# Side-chain recognition between a minibinder and 5-hydroxyisourate hydrolase

The target is 5-hydroxyisourate hydrolase.

Target sequence: MSISVRVIDSTNGRPVADLAVTLHARENGSWPAVARSRTDSAGKIGSICDEALSYGSYRLVFDTGEYFAERAVDSLYTEVIVSLHHPGDPSDLHVPLLLSPFSYTTYRGFVPETVPAEKV

Starting binder sequence: GEVTPVKIEGKSLKESLDKAKKLVEEYVGSSDVIQYFIKIDPEGKTVTLVLEDKNDNLEVIIIRIPVSEQSKAAKSLRDIVNEALRKKQ

Here is the predicted structure of the unmutated complex.
């Protein structure tokens, strides 16, 4: 299994399309790039690497500075880097990014809690 | 998957949350929601609710809320989402 990405513009809720993202894997103290893709019209990369990822340390590099510069928008970050562990489990890792020119948020979503129906 | 942005403004916290509740109930009623996230943005004066369904569709609800009310709003939105999911079950 690989890593999926979703990028949303947090100022208007719209997808961030055509954003370049590079995946790096840690190898003996270095971080070679192992995959590169661009977000689609829904702001998504369904699987950034075609091959299953091993257990290990990875970095996603979002080329956010170039994205905003191409659109003549001032922004703070030259790029956004998310460092993460891949568990090597067949489960897919999903990485959301809420992006604006001067702020970003990545998160793990809350799984809805099932509470028994309660009537007063 | 599709991404549906929705902006909410209200004259009060209650009005804004009532609008959000209706949108959440509609989305939960028509989708199998599997995750959600709530972002507080003091600088932007917003609270954002992201709902994701099993088909990788997102509804992104952005609510204009003064900084002083954002913590309360985030708690209420969590309750709104959990209640809507409970009713569907």
């Amino acid at each position: 299994m690989s890593i999926s990405v979703r990028v949303i513009d947090s100022t208007n809720g719209r997808p961030v399309a055509d954003l370049a993202v590079t995946l790096h894997a840690r190898e003996n103290g270095s971080w070679p790039a192992v995959a590169r893709s661009r977000t689609d019209s829904a702001g998504k990369i369904g699987s950034i690497c075609d091959e299953a990822l091993s257990y290990g340390s990875y970095r996603l590099v979002f080329d956010t500075g170039e994205y905003f510069a191409e659109r003549a928008v001032d922004s703070l970050y030259t790029e956004v880097i998310v460092s993460l562990h891949h568990p090597g489990d067949p489960s897919d890792l999903h990485v959301p990014l809420l992006l604006s020119p001067f702020s970003y948020t990545t998160y793990r979503g809350f799984v809805p809690e099932t509470v028994p129906a309660e009537k007063v | 998957g599709e991404v549906t942005p929705v902006k909410i403004e209200g004259k009060s916290l209650k009005e804004s949350l009532d609008k959000a509740k209706k949108l959440v109930e509609e989305y939960v009623g028509s989708s199998d929601v599997i995750q959600y996230f709530i972002k507080i943005d003091p600088e932007g004066k917003t609270v954002t609710l992201v709902l994701e369904d099993k088909n990788d569709n997102l509804e992104v609800i952005i609510i204009r809320i003064p900084v002083s009310e954002q913590s309360k709003a985030a708690k209420s939105l969590r309750d709104i989402v959990n209640e809507a999911l409970r009713k569907k079950q």

All structures and outcomes here are computed rather than measured, with each effect drawn from comparing predicted interfaces.

## Helix 2 and the middle of strand 2

Each step alters the template, the best design so far, which at first is the starting binder. Step 1 changes N to Y at position 82 in helix 2, where the asparagine only grazes target P112 and E113. The predicted verdict is essentially unchanged binding, and the template stays. The tyrosine rests on target V115. Binder I34 and Q35 gain contacts while Y36 loses its hold on target F110 and P112, so gains and losses may cancel.

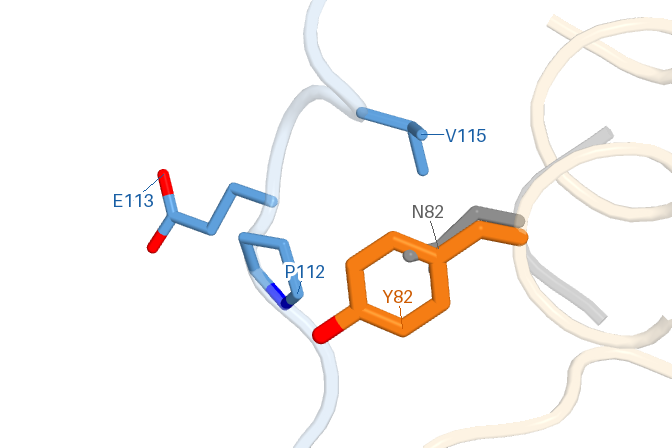
N to Y at position 82, with the old side chain in gray, the new one in orange, and target P112, E113 and V115 in blue. Throughout, dashed lines are the polar contacts of just the one model drawn; the text follows the consensus of the predictions, so the two can differ.

Step 2 changes K to M at position 39 in strand 2. The lysine lies against target L98 and T105 and hydrogen bonds to the threonine. Set against the template, the variant is predicted to be worse. Methionine touches target S10, L98, S103 and Y104 but makes no hydrogen bond. In a patch rich in hydroxyl groups, a nonpolar chain probably cannot replace lysine's charged amine.

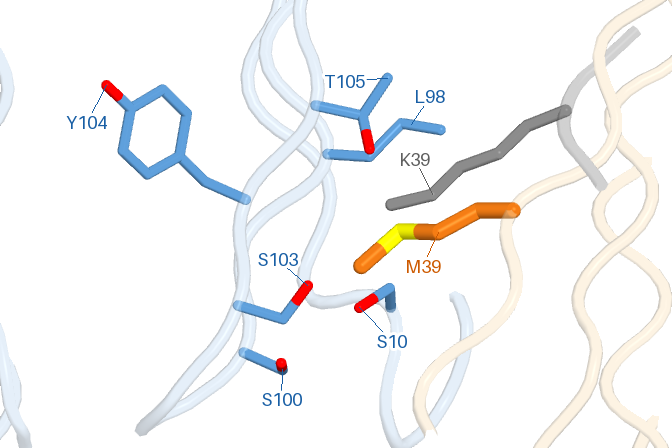
K to M at position 39, with target S10, L98, S100, S103, Y104 and T105.

Step 3 combines K to H at position 39 with R to K at position 86, where the helix 2 arginine leans on target V115. The pair is a predicted loss for binding. H39 hydrogen bonds to target S10, S100 and T105, but K86 has no lasting contact and binder Y36 leaves target F110 and P112. Neither substitution can be blamed alone, and added hydrogen bonds evidently do not guarantee a better design.

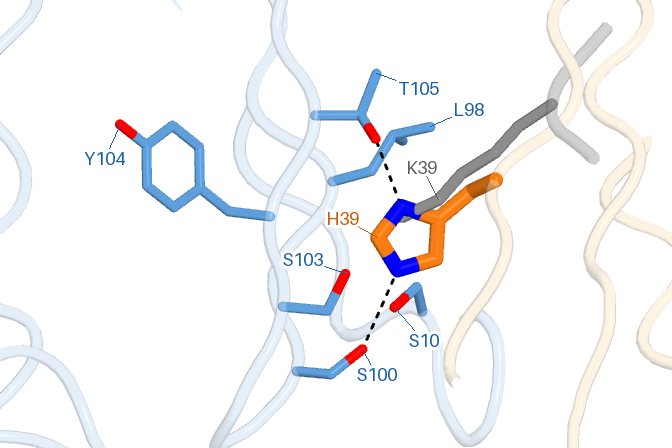
K to H at position 39, with target S10, L98, S100, S103, Y104 and T105.

Step 4 changes N to L at position 82, replacing the asparagine that skims target P112 and E113. This variant is expected to bind about as well as the template, which is retained. Leucine settles against target P112, a reasonable nonpolar pairing. Since neither leucine nor tyrosine makes much difference, this position probably contributes little.

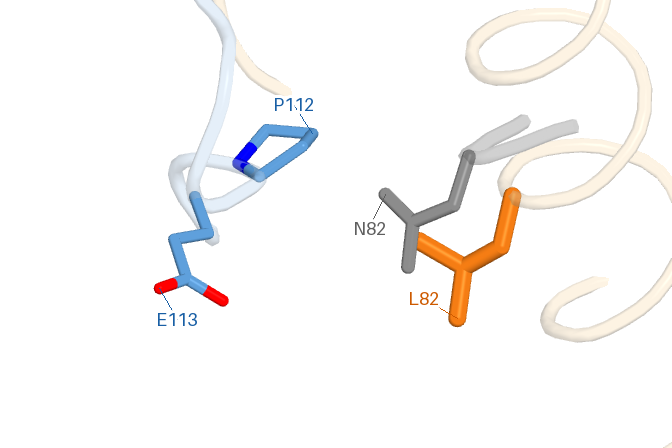
N to L at position 82, with target P112 and E113.

## The amino terminus and the residues facing target F110

Step 5 changes G to Y at position 1, where the binder's terminal glycine makes only glancing contact with target R6 and A42. Placed in the template, the substitution shifts predicted binding very unfavorably. The variant cannot be placed on the target with confidence, so its contacts offer no explanation. One possibility is that the site cannot accommodate an aromatic ring.

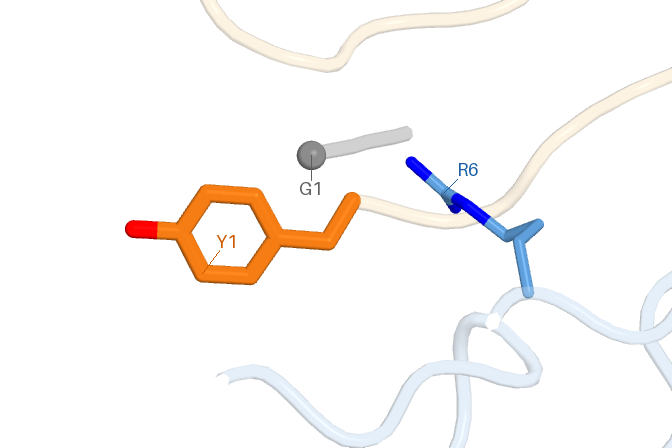
G to Y at position 1, laid onto the earlier design's pose, with target R6.

Step 6 changes G to M at position 1, again beside target R6 and A42. The model suggests that this greatly hinders recognition of the target, and glycine stays. Once more, no reliable arrangement of the complex emerges. A flexible chain fares poorly just as a ring does, which suggests that glycine's small size or backbone freedom matters here.

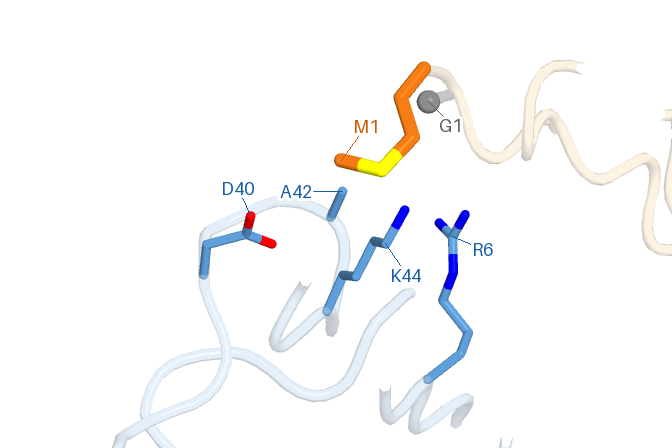
G to M at position 1, with target R6, D40, A42 and K44.

Step 7 changes I to Y at position 38, a strand 2 residue that just brushes target F110. The computed verdict is reduced binding. The tyrosine makes fuller contact with F110, so the contacts do not explain the decline, and isoleucine is kept.

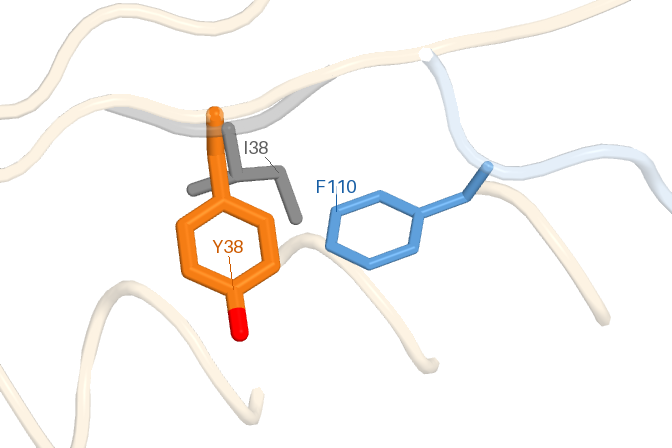
I to Y at position 38, with target F110.

Step 8 changes F to V at position 37 in strand 2, where the phenylalanine ring lies against target L98, T105, Y107 and F110. Compared with the template, the variant is predicted to be better, and V37 is carried forward. Valine touches only target Y107, and the binder shifts on the target. Binder Y36 lets go of target F110 and P112, while Q35 comes against target Y107 and hydrogen bonds to the backbone of R108 and F110. Valine suits a strand, and its smaller size may let the neighboring residues seat more favorably.

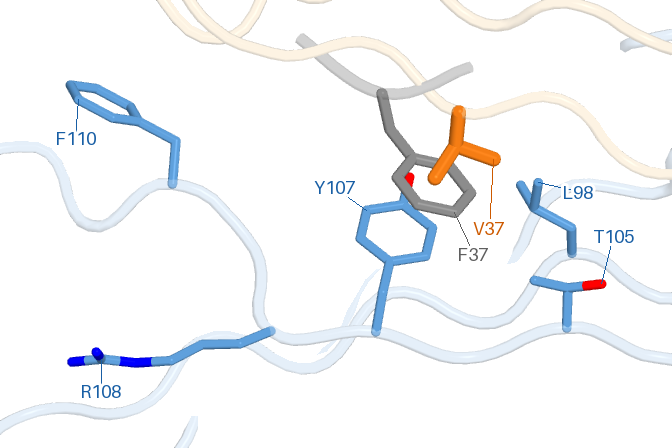
F to V at position 37, with target L98, T105, Y107, R108 and F110.

## Strands 1 and 2 and their adjoining loops

Step 9 changes E to A at position 43, a binder loop residue resting on target F102. The substitution is modelled as binding-neutral and is not adopted. Alanine still meets F102, which suggests that this contact needs neither the length nor the charge of glutamate.

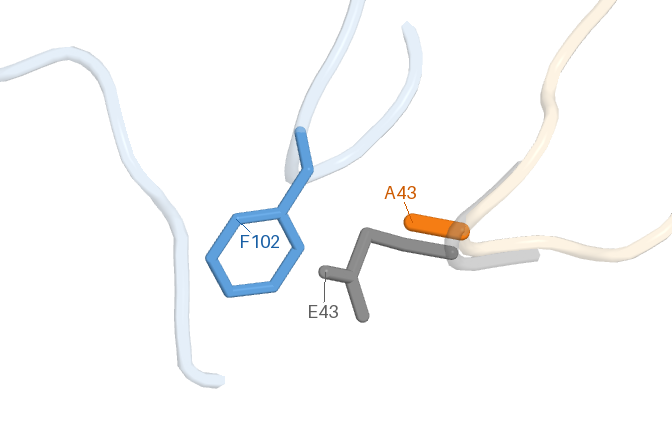
E to A at position 43, with target F102.

Step 10 changes G to D at position 1, where the glycine now lightly touches target R6. This variant is expected to bind the target worse. The aspartate forms salt bridges with target R6 and K44, but binder V3 loses target P15, and Q35 loses its contact with target G109 and its hydrogen bond to F110. As with tyrosine and methionine, a side chain here may disturb the binder's seating, even when its charge complements the target.

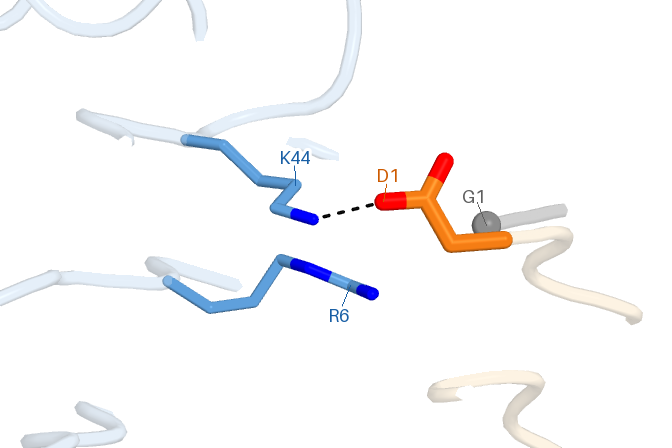
G to D at position 1, with target R6 and K44.

Step 11 pairs G to D at position 1, near target R6, with E to R at position 43, against target F102. Introduced into the template, the two shift modelled binding unfavorably. D1 forms a salt bridge with target K44, R43 keeps the F102 contact, and binder Q35 suffers the same losses as before. The resemblance to step 10 suggests that the aspartate is enough to explain the result.

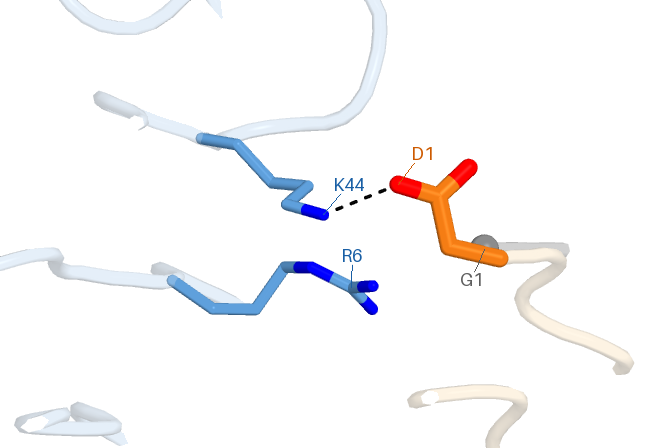
G to D at position 1 in the paired variant, with target R6 and K44.

Step 12 changes D to S at position 41 in strand 2, where the aspartate hydrogen bonds to target S100. The model indicates that recognition is severely hindered. Serine loses that bond and only grazes target S10. Although polar, it is shorter and uncharged, and probably cannot reach the partner that the carboxylate engages.

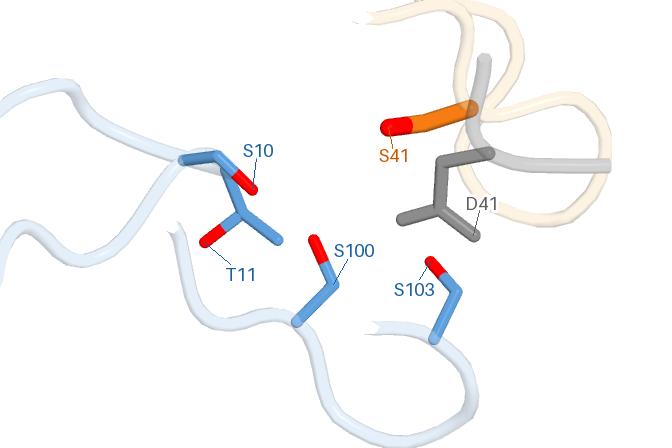
D to S at position 41, with target S10, T11, S100 and S103.

Step 13 changes V to D at position 3 in strand 1, where the valine sits against target I8 and P15. The predicted verdict is sharply reduced binding. Aspartate makes no stable contact with the target, and binder Q35 loses target G109. The likely cause is that a carboxylate must shed water to approach this nonpolar patch and gets little in return.

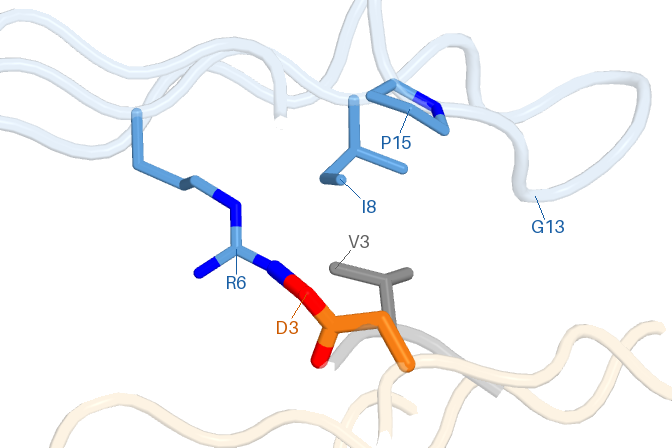
V to D at position 3, with target R6, I8, G13 and P15.

Step 14 changes I to L at position 34, where strand 2 meets target F110. Relative to the template, the prediction is worse. Leucine still touches F110, and binder E52, D56 and I62 gain contacts. However, V3 parts from target P15, and Q35 loses target G109 and its hydrogen bond to F110. The same losses appear in step 10, suggesting that merely moving a side-chain branch can unsettle the wider fit.

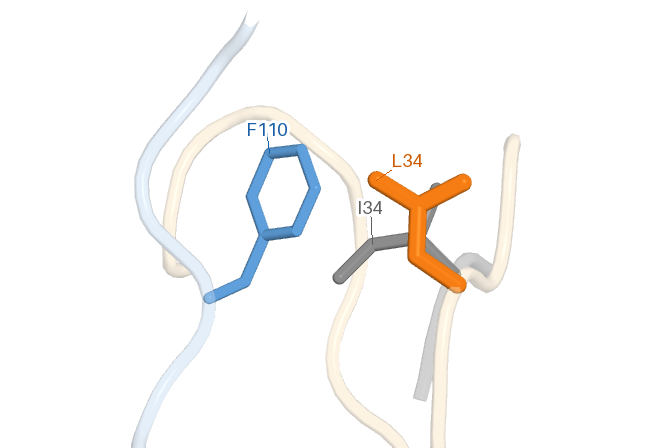
I to L at position 34, with target F110.

Step 15 changes D to Y at position 41, replacing the hydrogen-bond partner of target S100. This is a large predicted loss for binding, so the template is still the design from step 8. There is no trustworthy placement from which to read contacts. Taken with the serine result, it suggests that a hydroxyl group, on either a small or a large side chain, cannot stand in for the carboxylate.

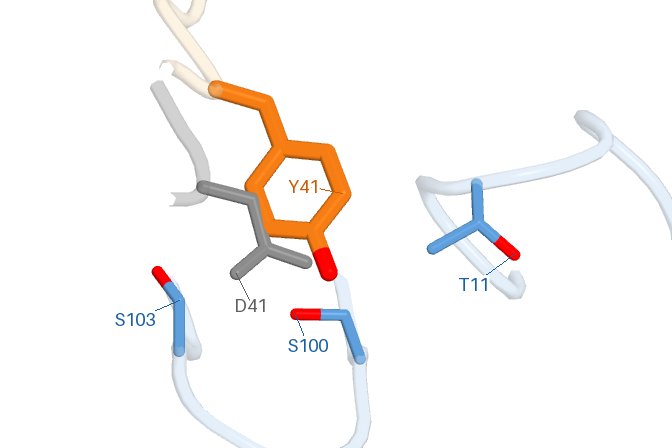
D to Y at position 41, with target T11, S100 and S103.

## Strand 4, strand 2 and the loop near target P101

Step 16 changes I to V at position 62 in strand 4, where the isoleucine contacts target N12. This variant is expected to bind the target far better, and it becomes the template. Valine touches both T11 and N12 of the target, and nearby binder V60 now reaches target I8. Trimming one carbon while keeping the branched shape probably lets the strand lie closer to this target loop.

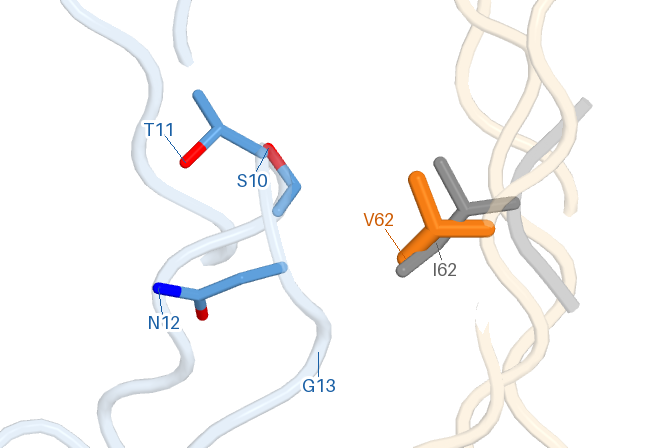
I to V at position 62, with target S10, T11, N12 and G13.

Step 17 changes Q to N at position 35. The glutamine lies on target Y107 and hydrogen bonds to the backbone of target F110. In the template, the substitution leaves predicted binding about where it was, and Q35 stays. The shorter asparagine scarcely reaches either residue. These contacts may therefore be dispensable in this template, and their earlier loss may be more a sign of altered seating than a cause of decline.

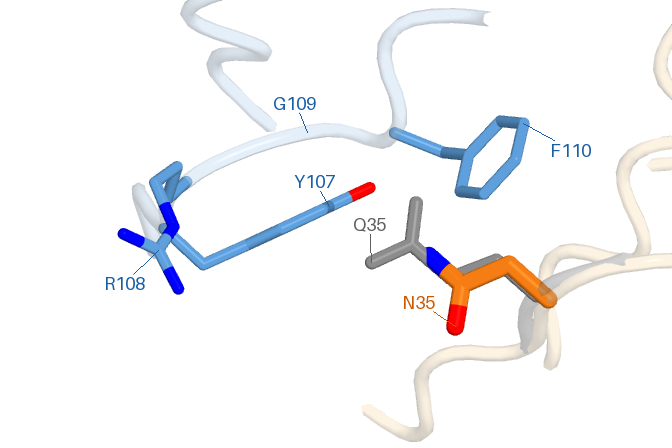
Q to N at position 35, with target Y107, R108, G109 and F110.

Step 18 combines I to M at position 34 with G to E at position 44. The isoleucine touches target F110, while the loop glycine has no consistent partner. The model suggests that the pair enhances recognition, and both enter the template. M34 keeps the F110 contact, and E44 lies against target T11 and P101. The added loop contact or methionine's flexibility could be responsible, but neither substitution is tested alone.

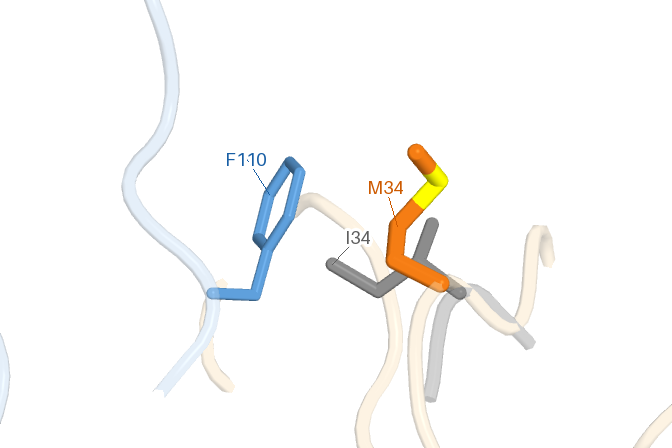
I to M at position 34, with target F110.

Step 19 changes E to V at position 43 and E to Y at position 44. The first glutamate rests on target F102, and the second on target T11 and P101. The computed verdict is roughly unchanged binding, and the template stands. Both new residues keep these partners, although binder D41 loses a hydrogen bond to target S103. The loop seems to provide surface contact that does not depend on negative charge.

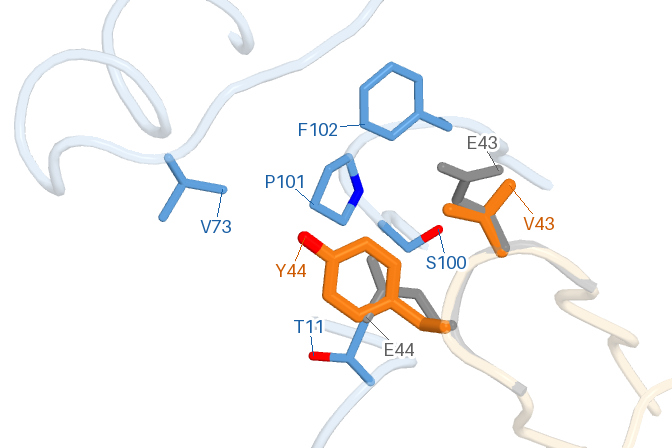
E to V at position 43 and E to Y at position 44, with target T11, V73, S100, P101 and F102.

## The interface as a whole

The best design overall is the template from step 18, which carries M34, V37, E44 and V62. It is predicted to bind far better than the starting binder, and its interface is modelled with confidence.

Final binder sequence: GEVTPVKIEGKSLKESLDKAKKLVEEYVGSSDVMQYVIKIDPEEKTVTLVLEDKNDNLEVIVIRIPVSEQSKAAKSLRDIVNEALRKKQ

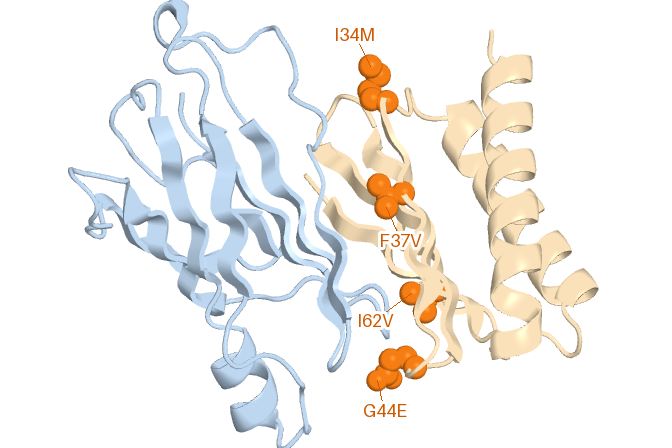
The whole final complex, with the target in pale blue, the binder in pale orange, and side chains that differ from the start as orange spheres.

The predictions favor compact nonpolar side chains along the binder's strands. V3 covers target I8 and P15, V37 meets target Y107, and V62 fits against target T11 and N12. At positions 37 and 62, valine outperforms the larger starting residue. Binder L58 and V60 also cover target I8, and D56 forms salt bridges with target R6 and K44, though these positions are untested.

At the target's serine-rich patch, the predictions favor charged hydrogen-bonding groups: K39 for target S10, S100 and S103, and D41 for target S100 and S103. They also favor methionine at position 34, against target F110, together with a side chain at position 44 that reaches target T11 and P101. Positions 35, 43 and 82 tolerate some variation.

The changes to avoid, by these predictions, are a side chain in place of G1, a negative charge at position 3, replacement of K39 or D41, leucine at position 34 and tyrosine at position 38. In the models, this target rewards side chains that preserve the fit of the whole sheet more than those that add a local contact at its expense.